# Fitting an antibody to a methionine-rich helical surface

How can one binder cover greasy, flexible methionines while satisfying the amides and charges beside them? That is the problem posed by this largely helical site on a DUF305 domain-containing protein from Betaproteobacteria. Every structure and binding outcome here comes from computation rather than experiment.

Target sequence: MAPMHKGTAGPHDMKASMMMGMDGMQKMPMSGDTDKDFAMMMKLHHQQALNMAELELANGKSAEMKAMARQIIAAQKKEIAQFDKWLAKQK

Starting antibody Fv: VH: EVQLVESGGGLVQPGGSLRLSCAASFFTLRYYRMNWVRQAPGKGLEWVSWIGVLEDFIYYADSVKGRFTISRDNAKNSLSLQMNSLRDEDTAVYYCARQRLNGFIHYIDVWGQGTTVTVSS VL: DIQMTQSPSSVSASVGDRVTITCRASQGIFFYLAWYQQKPGKAPKFLIYAASYLQSGVPSRFSGSGSGTDFTLTISSLQPEDFATYYCLQQFSVLFTFGGGTKVEIK

Backbone model:
């Protein structure tokens, strides 16, 4: 039986989701504070990188790429937590 | 059509334990993040926990952290929630919910029908 | 945690009315907002993802808008089957948060 699982994202889904992400970023108002804006935009970037890394873990065939995906996940989770901690102290 | 079915709900005393299960049909669980969401009688929806595709992420709402443990068995296409040290406020319908993700977006798209947990003396 | 403030808590409207429901996030969530419909005794039904994208099979009278902190669900012409409670959900944070819900009642 062919492995035709409907829950797996295909190439069209990836491109469409990228376009949605770009549209959403353009519409979000920036605070004008460079430090706050950097922290928020880097959190968004890291969340999207975590999604892509997890898709690699779920669908990928290369052990090397999966190992890189795990490293990306670990590092960027830490950075997101640091951004959250810093943002929580701001007004 | 894709389906999630919860089980394991019941009546339990405060301080007790229950284990909920969620069986997935007509799709392969390993490609999805999975969630537990609960709803107390007459109240709104409350997110409880989610787990990544390979247990690479595990997160809990503060209200259940330390007492509940989410887990998945991708070989059996199932999700579980071990609930310990149960309190009256844990009384709710518990829903299993699938989270779909693409590179840039993620969202909960499929829900089970729920299983009822009642914590009462 | 990101708080989601949903308003109104309830609305009473007639068939054919335009109904608007709002959610406000306590901090920016970009477009990571979804809308769900729940009828009494049933599981939630998925309506909208990424703030404005309608799930397949959802009637076109439903629409979503917003980005950042302020989001709106609109039912352009209320139908009898739209009697339900509506919830927003933010998923920008790893700790997800639902709004408190809006009960839509048909007179």
């Amino acid at each position: 039986m062919a492995p035709m699982h409907k829950g797996t994202a295909g190439p069209h889904d990836m491109k469409a989701s990228m376009m949605m992400g770009m549209d959403g970023m353009q519409k979000m108002p920036m605070s004008g504070d460079t430090d706050k804006d950097f922290a928020m935009m880097m959190k968004l970037h890291h969340q999207q990188a975590l999604n892509m890394a997890e898709l690699e873990l779920a669908n990928g065939k290369s052990a090397e790429m999966k190992a890189m995906a795990r490293q990306i996940i670990a590092a960027q989770k830490k950075e997101i937590a640091q951004f959250d901690k810093w943002l929580a102290k701001q007004k | 059509e894709v389906q999630l079915v919860e089980s394991g709900g019941g009546l339990v005393q405060p301080g007790g334990s229950l284990r909920l299960s969620c069986a997935a049909s007509f799709f392969t669980l390993r490609y999805y993040r999975m969630n537990w969401v609960r709803q107390a009688p007459g109240k709104g929806l409350e997110w409880v926990s989610w787990i990544g595709v390979l247990e690479d992420f595990i997160y809990y709402a503060d209200s259940v952290k330390g007492r509940f443990t989410i887990s998945r068995d991708n070989a059996k296409n199932s999700l579980s929630l071990q609930m310990n040290s149960l309190r009256d406020e844990d009384t709710a319908v518990y829903y299993c919910a699938r989270q779909r993700l693409n590179g840039f977006i993620h969202y909960i798209d499929v829900w089970g029908q729920g299983t009822t947990v009642t914590v009462s003396s | 945690d990101i708080q989601m403030t949903q308003s109104p808590s309830s609305v009473s409207a007639s068939v054919g009315d335009r109904v608007t429901i709002t959610c406000r996030a306590s901090q920016g969530i970009f477009f990571y907002l979804a809308w769900y419909q729940q009828k009494p005794g049933k599981a939630p039904k998925f309506l909208i993802y990424a703030a404005s994208y309608l799930q397949s099979g959802v009637p076109s009278r439903f629409s979503g808008s917003g980005s950042g902190t302020d989001f709106t669900l609109t039912i352009s012409s209320l139908q009898p089957e739209d009697f339900a409670t509506y919830y927003c959900l933010q998923q920008f944070s790893v700790l997800f948060t639902f709004g408190g819900g809006t009960k839509v009642e048909i007179k």

The prefixes H: and L: mark the binder's heavy and light chains, each numbered sequentially; target residues carry no prefix. Each mutant is made from the incumbent, the best design so far.

## H:V53I and H:I105T

Problem: Could these mutations boost affinity for the target?

Solution: No, predicted binding stays about level, and the incumbent remains. In CDR-H2, H:Ile53 keeps the backbone hydrogen bond to Glu54 and reaches Ala58, which H:Tyr31 stops touching. In CDR-H3, H:Thr105 stays against Met20 and trades packing against Ser17 for a backbone hydrogen bond. Gains and losses may cancel.

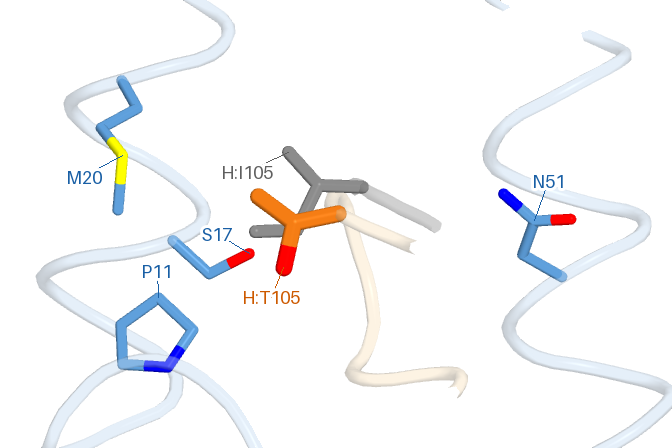
H:I105T near Ser17, Met20 and Asn51, with the old side chain gray, the new one orange and target residues blue. Dashes in these pictures mark polar contacts in a single prediction; the text follows the consensus of the predictions, so the two can differ.

## H:G52S and L:S93H

Problem: Does this pair favour binding or disfavour it?

Solution: The prediction disfavours it, so neither is kept. H:Gly52 only grazes Glu54 in the incumbent, as L:Ser93 does Gln47. Larger side chains might crowd these spots, but the mutant has no reliable modelled structure to show the cause.

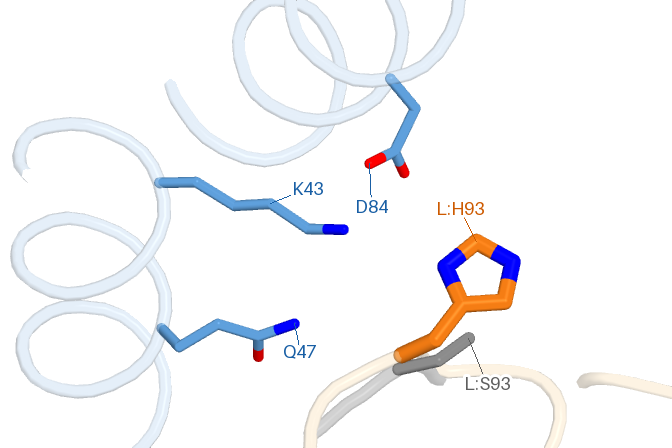
L:S93H beside Lys43, Gln47 and Asp84.

## L:F30L and L:Y53D

Problem: Relative to the incumbent, is this mutant a tighter or a looser binder?

Solution: Looser, by prediction, and it is set aside. L:Phe30 normally nestles among Met28, Met40, Met41 and Leu44, while L:Tyr53 covers Met20. The mutant's placement is uncertain, but a smaller leucine and a charged aspartate could each cover these nonpolar patches less well.

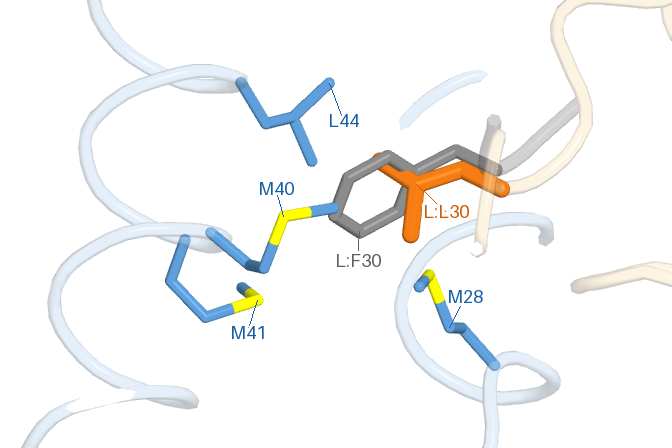
L:F30L overlaid on the incumbent's pose, with Met28, Met40, Met41 and Leu44.

## H:V53R, H:G103L, H:F104T and L:S93N

Problem: True or false: this mutant binds less tightly than the incumbent.

Solution: True, predicted binding weakens, and the incumbent stands. Beforehand, H:Val53 meets Glu54 and H:Phe104 lies against Ser17, Met18 and Gln48, whereas H:Gly103 and L:Ser93 make only glancing contact. Losing the ring may matter, but four mutations and no dependable pose leave the cause open.

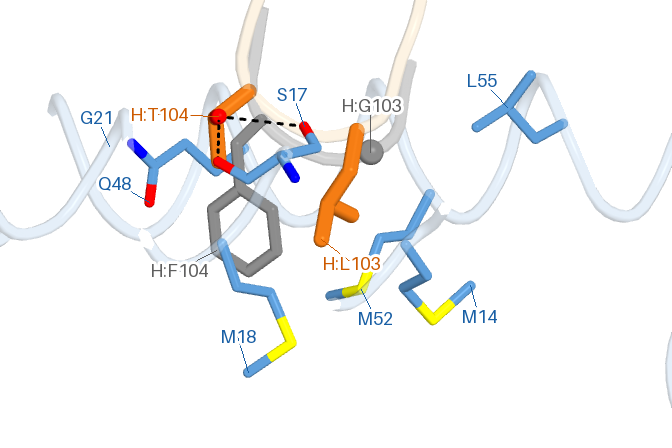
H:F104T and H:G103L among Met14, Ser17, Met18, Gln48 and Met52.

## H:L101K and L:Y53D

Problem: Can you tell whether these mutations damage the interface?

Solution: Yes, predicted binding suffers greatly, and both are dropped. H:Leu101 rests against Asn51 and Leu55, and L:Tyr53 against Met20. The new contacts are unresolved, but both mutations introduce charge beside nonpolar surface, where shedding water is probably costly.

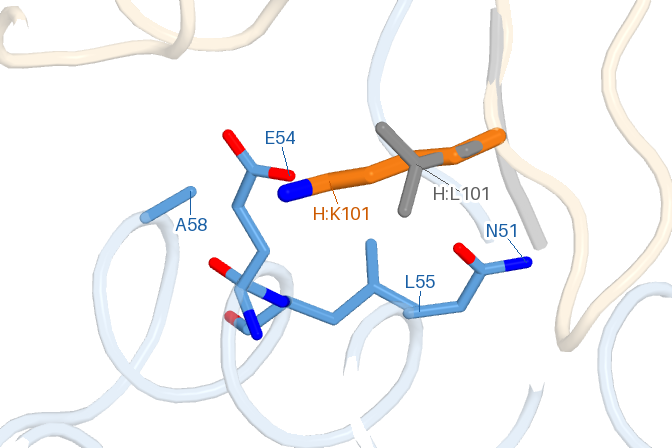
H:L101K overlaid on the incumbent's pose, with Asn51, Glu54, Leu55 and Ala58.

## H:R33L, H:F104A, L:Y32E and L:S93T

Problem: Could this combination strengthen binding?

Solution: No, computed binding falls sharply, so the incumbent stays. Leucine cannot reproduce H:Arg33's salt bridge to Glu54 or its hydrogen bond to Asn51. The rings of H:Phe104, against Met18, and L:Tyr32, against Leu44, also disappear, while L:Ser93 has little contact to lose. The mutant cannot be placed reliably, and no single mutation can be blamed.

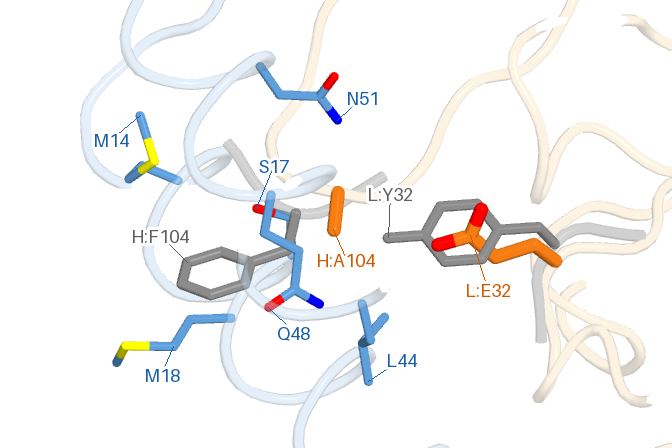
H:F104A and L:Y32E overlaid on the incumbent's pose, with Ser17, Met18, Leu44 and Gln48.

## H:R33K

Problem: Does this mutation favour binding or disfavour it?

Solution: It strongly disfavours predicted binding and is discarded. Lysine preserves the charge in CDR-H1, yet no convincing pose emerges. Arginine's broad guanidinium group can engage Asn51 and Glu54 together, which lysine's single amino group probably cannot.

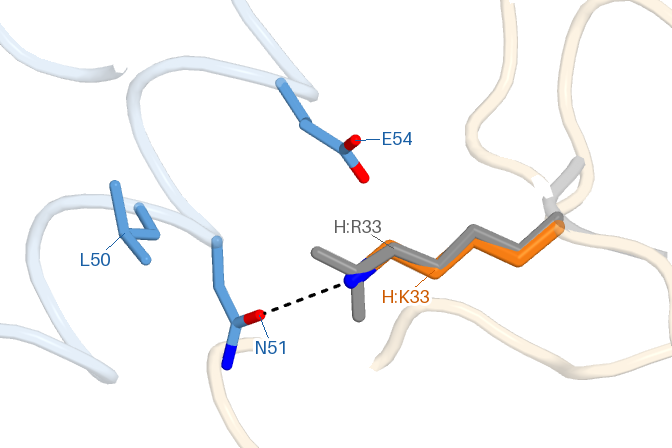
H:R33K beside Leu50, Asn51 and Glu54.

## H:G103I

Problem: Is this mutant a tighter or a looser binder than the incumbent?

Solution: Far tighter, by prediction, and it becomes the incumbent. Glycine merely skims the target, whereas isoleucine presses against Met14 and Met52, apparently filling a hydrophobic hollow. Hydrogen bonds also appear from the H:Asn102 backbone to Asn51 and from L:Tyr32 to Gln48, suggesting that the surrounding loops seat better. The earlier loss with H:G103L may therefore reflect leucine's shape or the accompanying mutations.

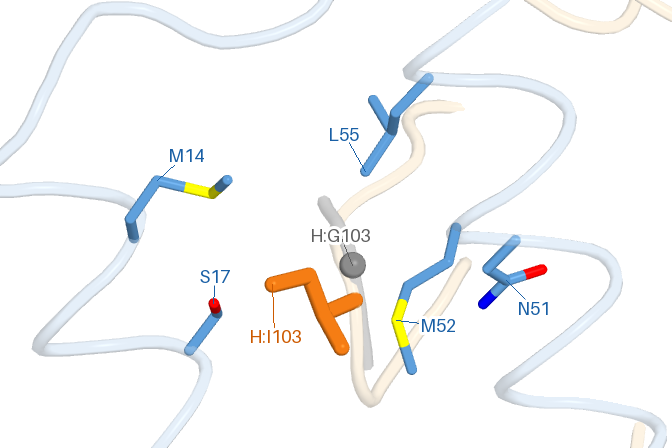
H:G103I among Met14, Ser17, Asn51, Met52 and Leu55.

## H:T28K and L:Y53K

Problem: True or false: this pair loosens binding relative to the incumbent.

Solution: False; predicted binding is roughly equal, and neither is adopted. H:Lys28 reaches Met4, where threonine has no lasting contact, but L:Ser67 loses Lys27. L:Lys53 still lies against Met20. Its long hydrocarbon stem may stand in for the ring while keeping the charge in water, something a short aspartate could hardly do.

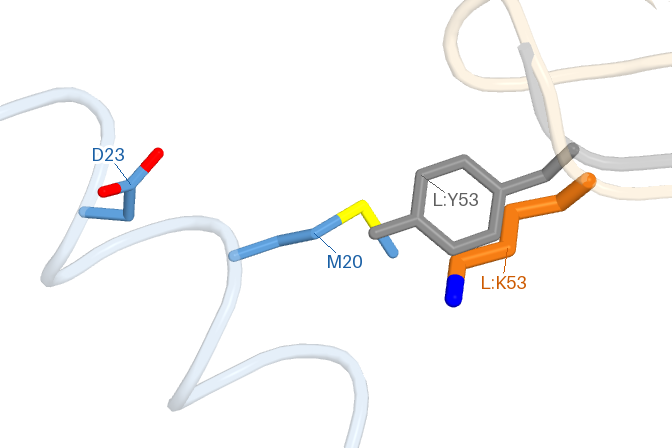
L:Y53K beside Met20 and Asp23.

## H:Y31L and H:I58Q

Problem: Would you say these mutations harm the interface?

Solution: No, predicted binding holds about level, and the incumbent is unchanged. H:Leu31 keeps Ala58 but gives up tyrosine's contacts with Lys6 and Asn59. H:Gln58 forms a backbone hydrogen bond to Lys77, which isoleucine only brushes, possibly offsetting that loss.

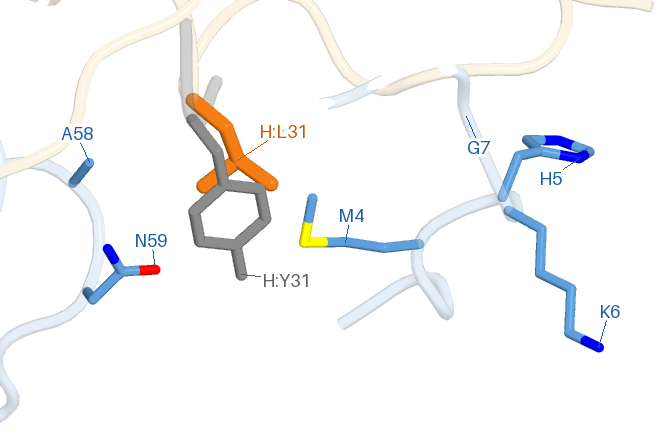
H:Y31L near Lys6, Gly7, Ala58 and Asn59.

## H:R33Y, H:D56E, L:F92H and L:S93N

Problem: Could these substitutions raise affinity?

Solution: No, predicted affinity drops steeply, and none is kept. Tyrosine cannot supply H:Arg33's salt bridge, and a more polar histidine replaces L:Phe92 against Met40, Lys43, Leu44 and Gln47. H:Asp56 and L:Ser93 have little contact beforehand. The mutant's geometry is uncertain, though H:R33K suggests that losing arginine could suffice.

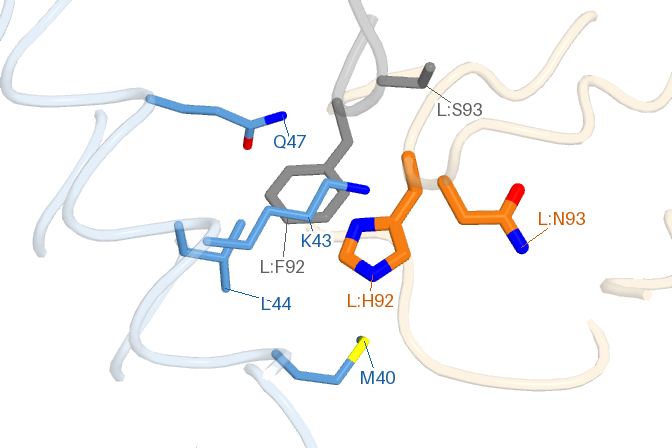
L:F92H and L:S93N beside Met40, Lys43, Leu44 and Gln47.

## H:Y31N, H:V53R, H:N102Q and H:I105T

Problem: Does this set help binding or hinder it?

Solution: It greatly hinders predicted binding, so the incumbent remains. H:Tyr31 and H:Val53 both adjoin Ala58, H:Asn102 links Ser17 and Asn51, and H:Ile105 makes only faint contact. No trustworthy pose shows their replacements. Both mutants carrying H:V53R fare poorly, hinting that arginine fits badly there, but neither isolates it.

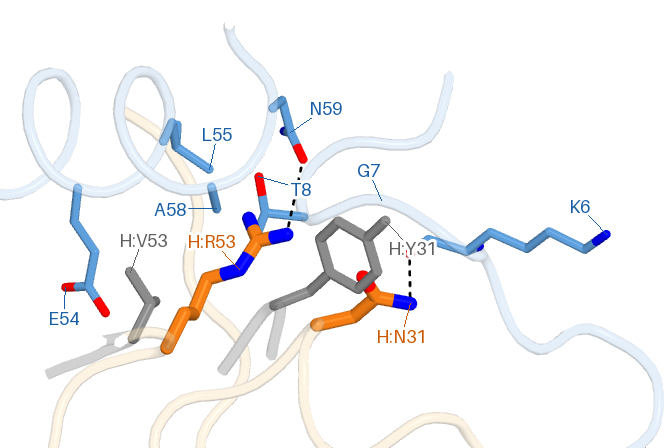
H:V53R and H:Y31N near Lys6, Glu54, Ala58 and Asn59.

## H:L54I, H:F104R, L:S93A and L:V94T

Problem: Compared with the incumbent, does this mutant bind more tightly or more loosely?

Solution: Neither; predicted affinity is similar, and it is not carried forward. H:Arg104 gives up Ser17 and Met18 but keeps Gly21 and hydrogen-bonds to Gln48, perhaps compensating for the ring. H:Ile54 retains Leu57 and loses Arg70, while both light-chain positions lose their slight contact with Gln47. The pose shifts too, blurring individual effects.

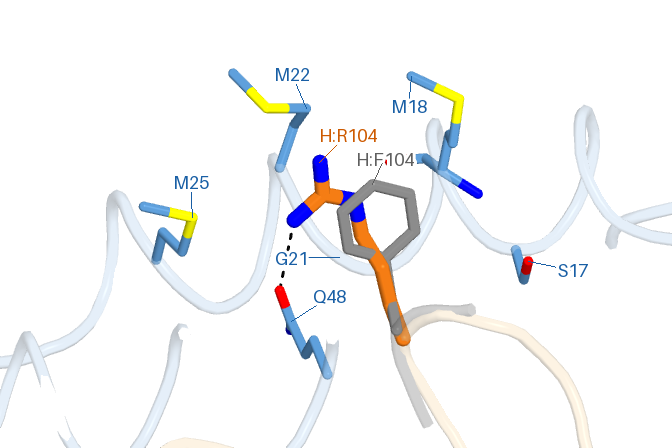
H:F104R among Ser17, Met18, Gly21 and Gln48.

## H:V53L and L:F31S

Problem: True or false: this mutant holds the target less tightly than the incumbent does.

Solution: False; it is predicted to bind more tightly and becomes the incumbent. H:Leu53 keeps valine's contacts with Glu54 and Ala58, while L:Ser31 surrenders the ring's packing against Met20, Gly21 and Gly24. Elsewhere, H:Asp56 gains Leu57 and a backbone hydrogen bond to Lys77, and H:Ile103 reaches Gln48, although H:Tyr31 and H:Arg33 lose some packing. These mixed changes do not clearly explain the gain.

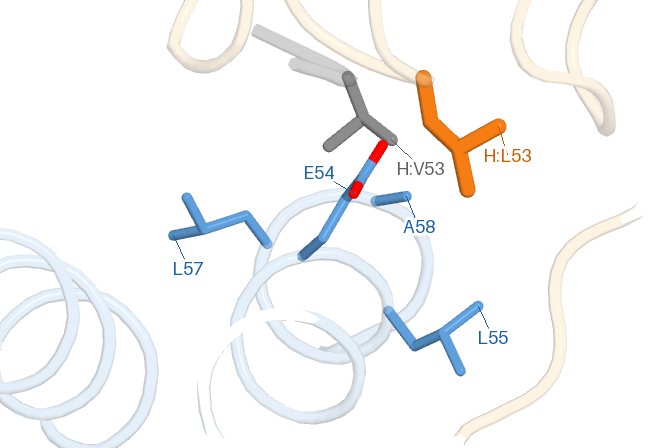
H:V53L beside Glu54, Leu55, Leu57 and Ala58.

## H:L53V, H:F57L, H:N102T and L:V94L

Problem: Can you tell whether this combination damages the interface?

Solution: It does not; predicted binding improves, and this mutant becomes the incumbent. H:Val53 returns with the same contacts as leucine. H:Leu57 adds Leu50 while keeping Glu54, Ile73 and Lys77. H:Thr102 turns asparagine's now marginal contacts into hydrogen bonds with Ser17 and, through its backbone, Asn51. L:Leu94 settles against Gln47 and Ile80, where the shorter valine scarcely reaches Gln47. Closer fit at several places plausibly helps, though the credit cannot be apportioned.

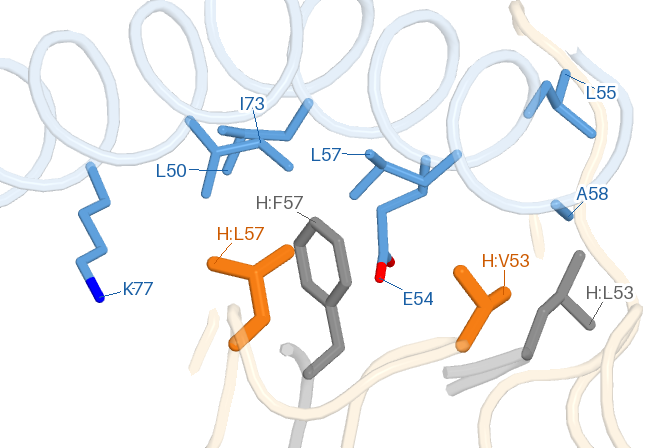
H:F57L and H:L53V near Leu50, Glu54, Ala58, Ile73 and Lys77.

## What this target wants from a binder

The best design overall carries H:F57L, H:N102T, H:G103I, L:F31S and L:V94L, and its predicted binding is far better than that of the start.

Its sequence: VH: EVQLVESGGGLVQPGGSLRLSCAASFFTLRYYRMNWVRQAPGKGLEWVSWIGVLEDLIYYADSVKGRFTISRDNAKNSLSLQMNSLRDEDTAVYYCARQRLTIFIHYIDVWGQGTTVTVSS VL: DIQMTQSPSSVSASVGDRVTITCRASQGIFSYLAWYQQKPGKAPKFLIYAASYLQSGVPSRFSGSGSGTDFTLTISSLQPEDFATYYCLQQFSLLFTFGGGTKVEIK

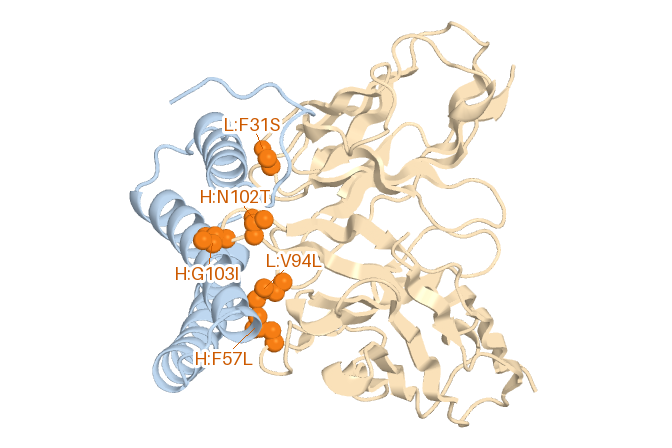
The final complex, with the target pale blue, the binder pale orange and side chains that differ from the start as orange spheres.

The predictions most clearly favour arginine at H:33, engaging Asn51 and Glu54, and hydrophobic isoleucine at H:103, against Met14 and Met52. Single mutations support both choices.

Combined mutations give more tentative guidance. They favour aromatic rings at L:30, L:32 and L:92 around Leu44 and its neighbours, aliphatic side chains at H:53, H:57, H:101 and L:94, and a small hydrogen-bonding residue at H:102. Position H:104 seems to accept phenylalanine or arginine, both long enough to reach Gln48, while L:31 can do without its ring.

The predictions argue against replacing H:Arg33, even with lysine. Less certainly, they discourage shrinking H:104, adding charge at H:53 or H:101, and placing aspartate at L:53 beside Met20.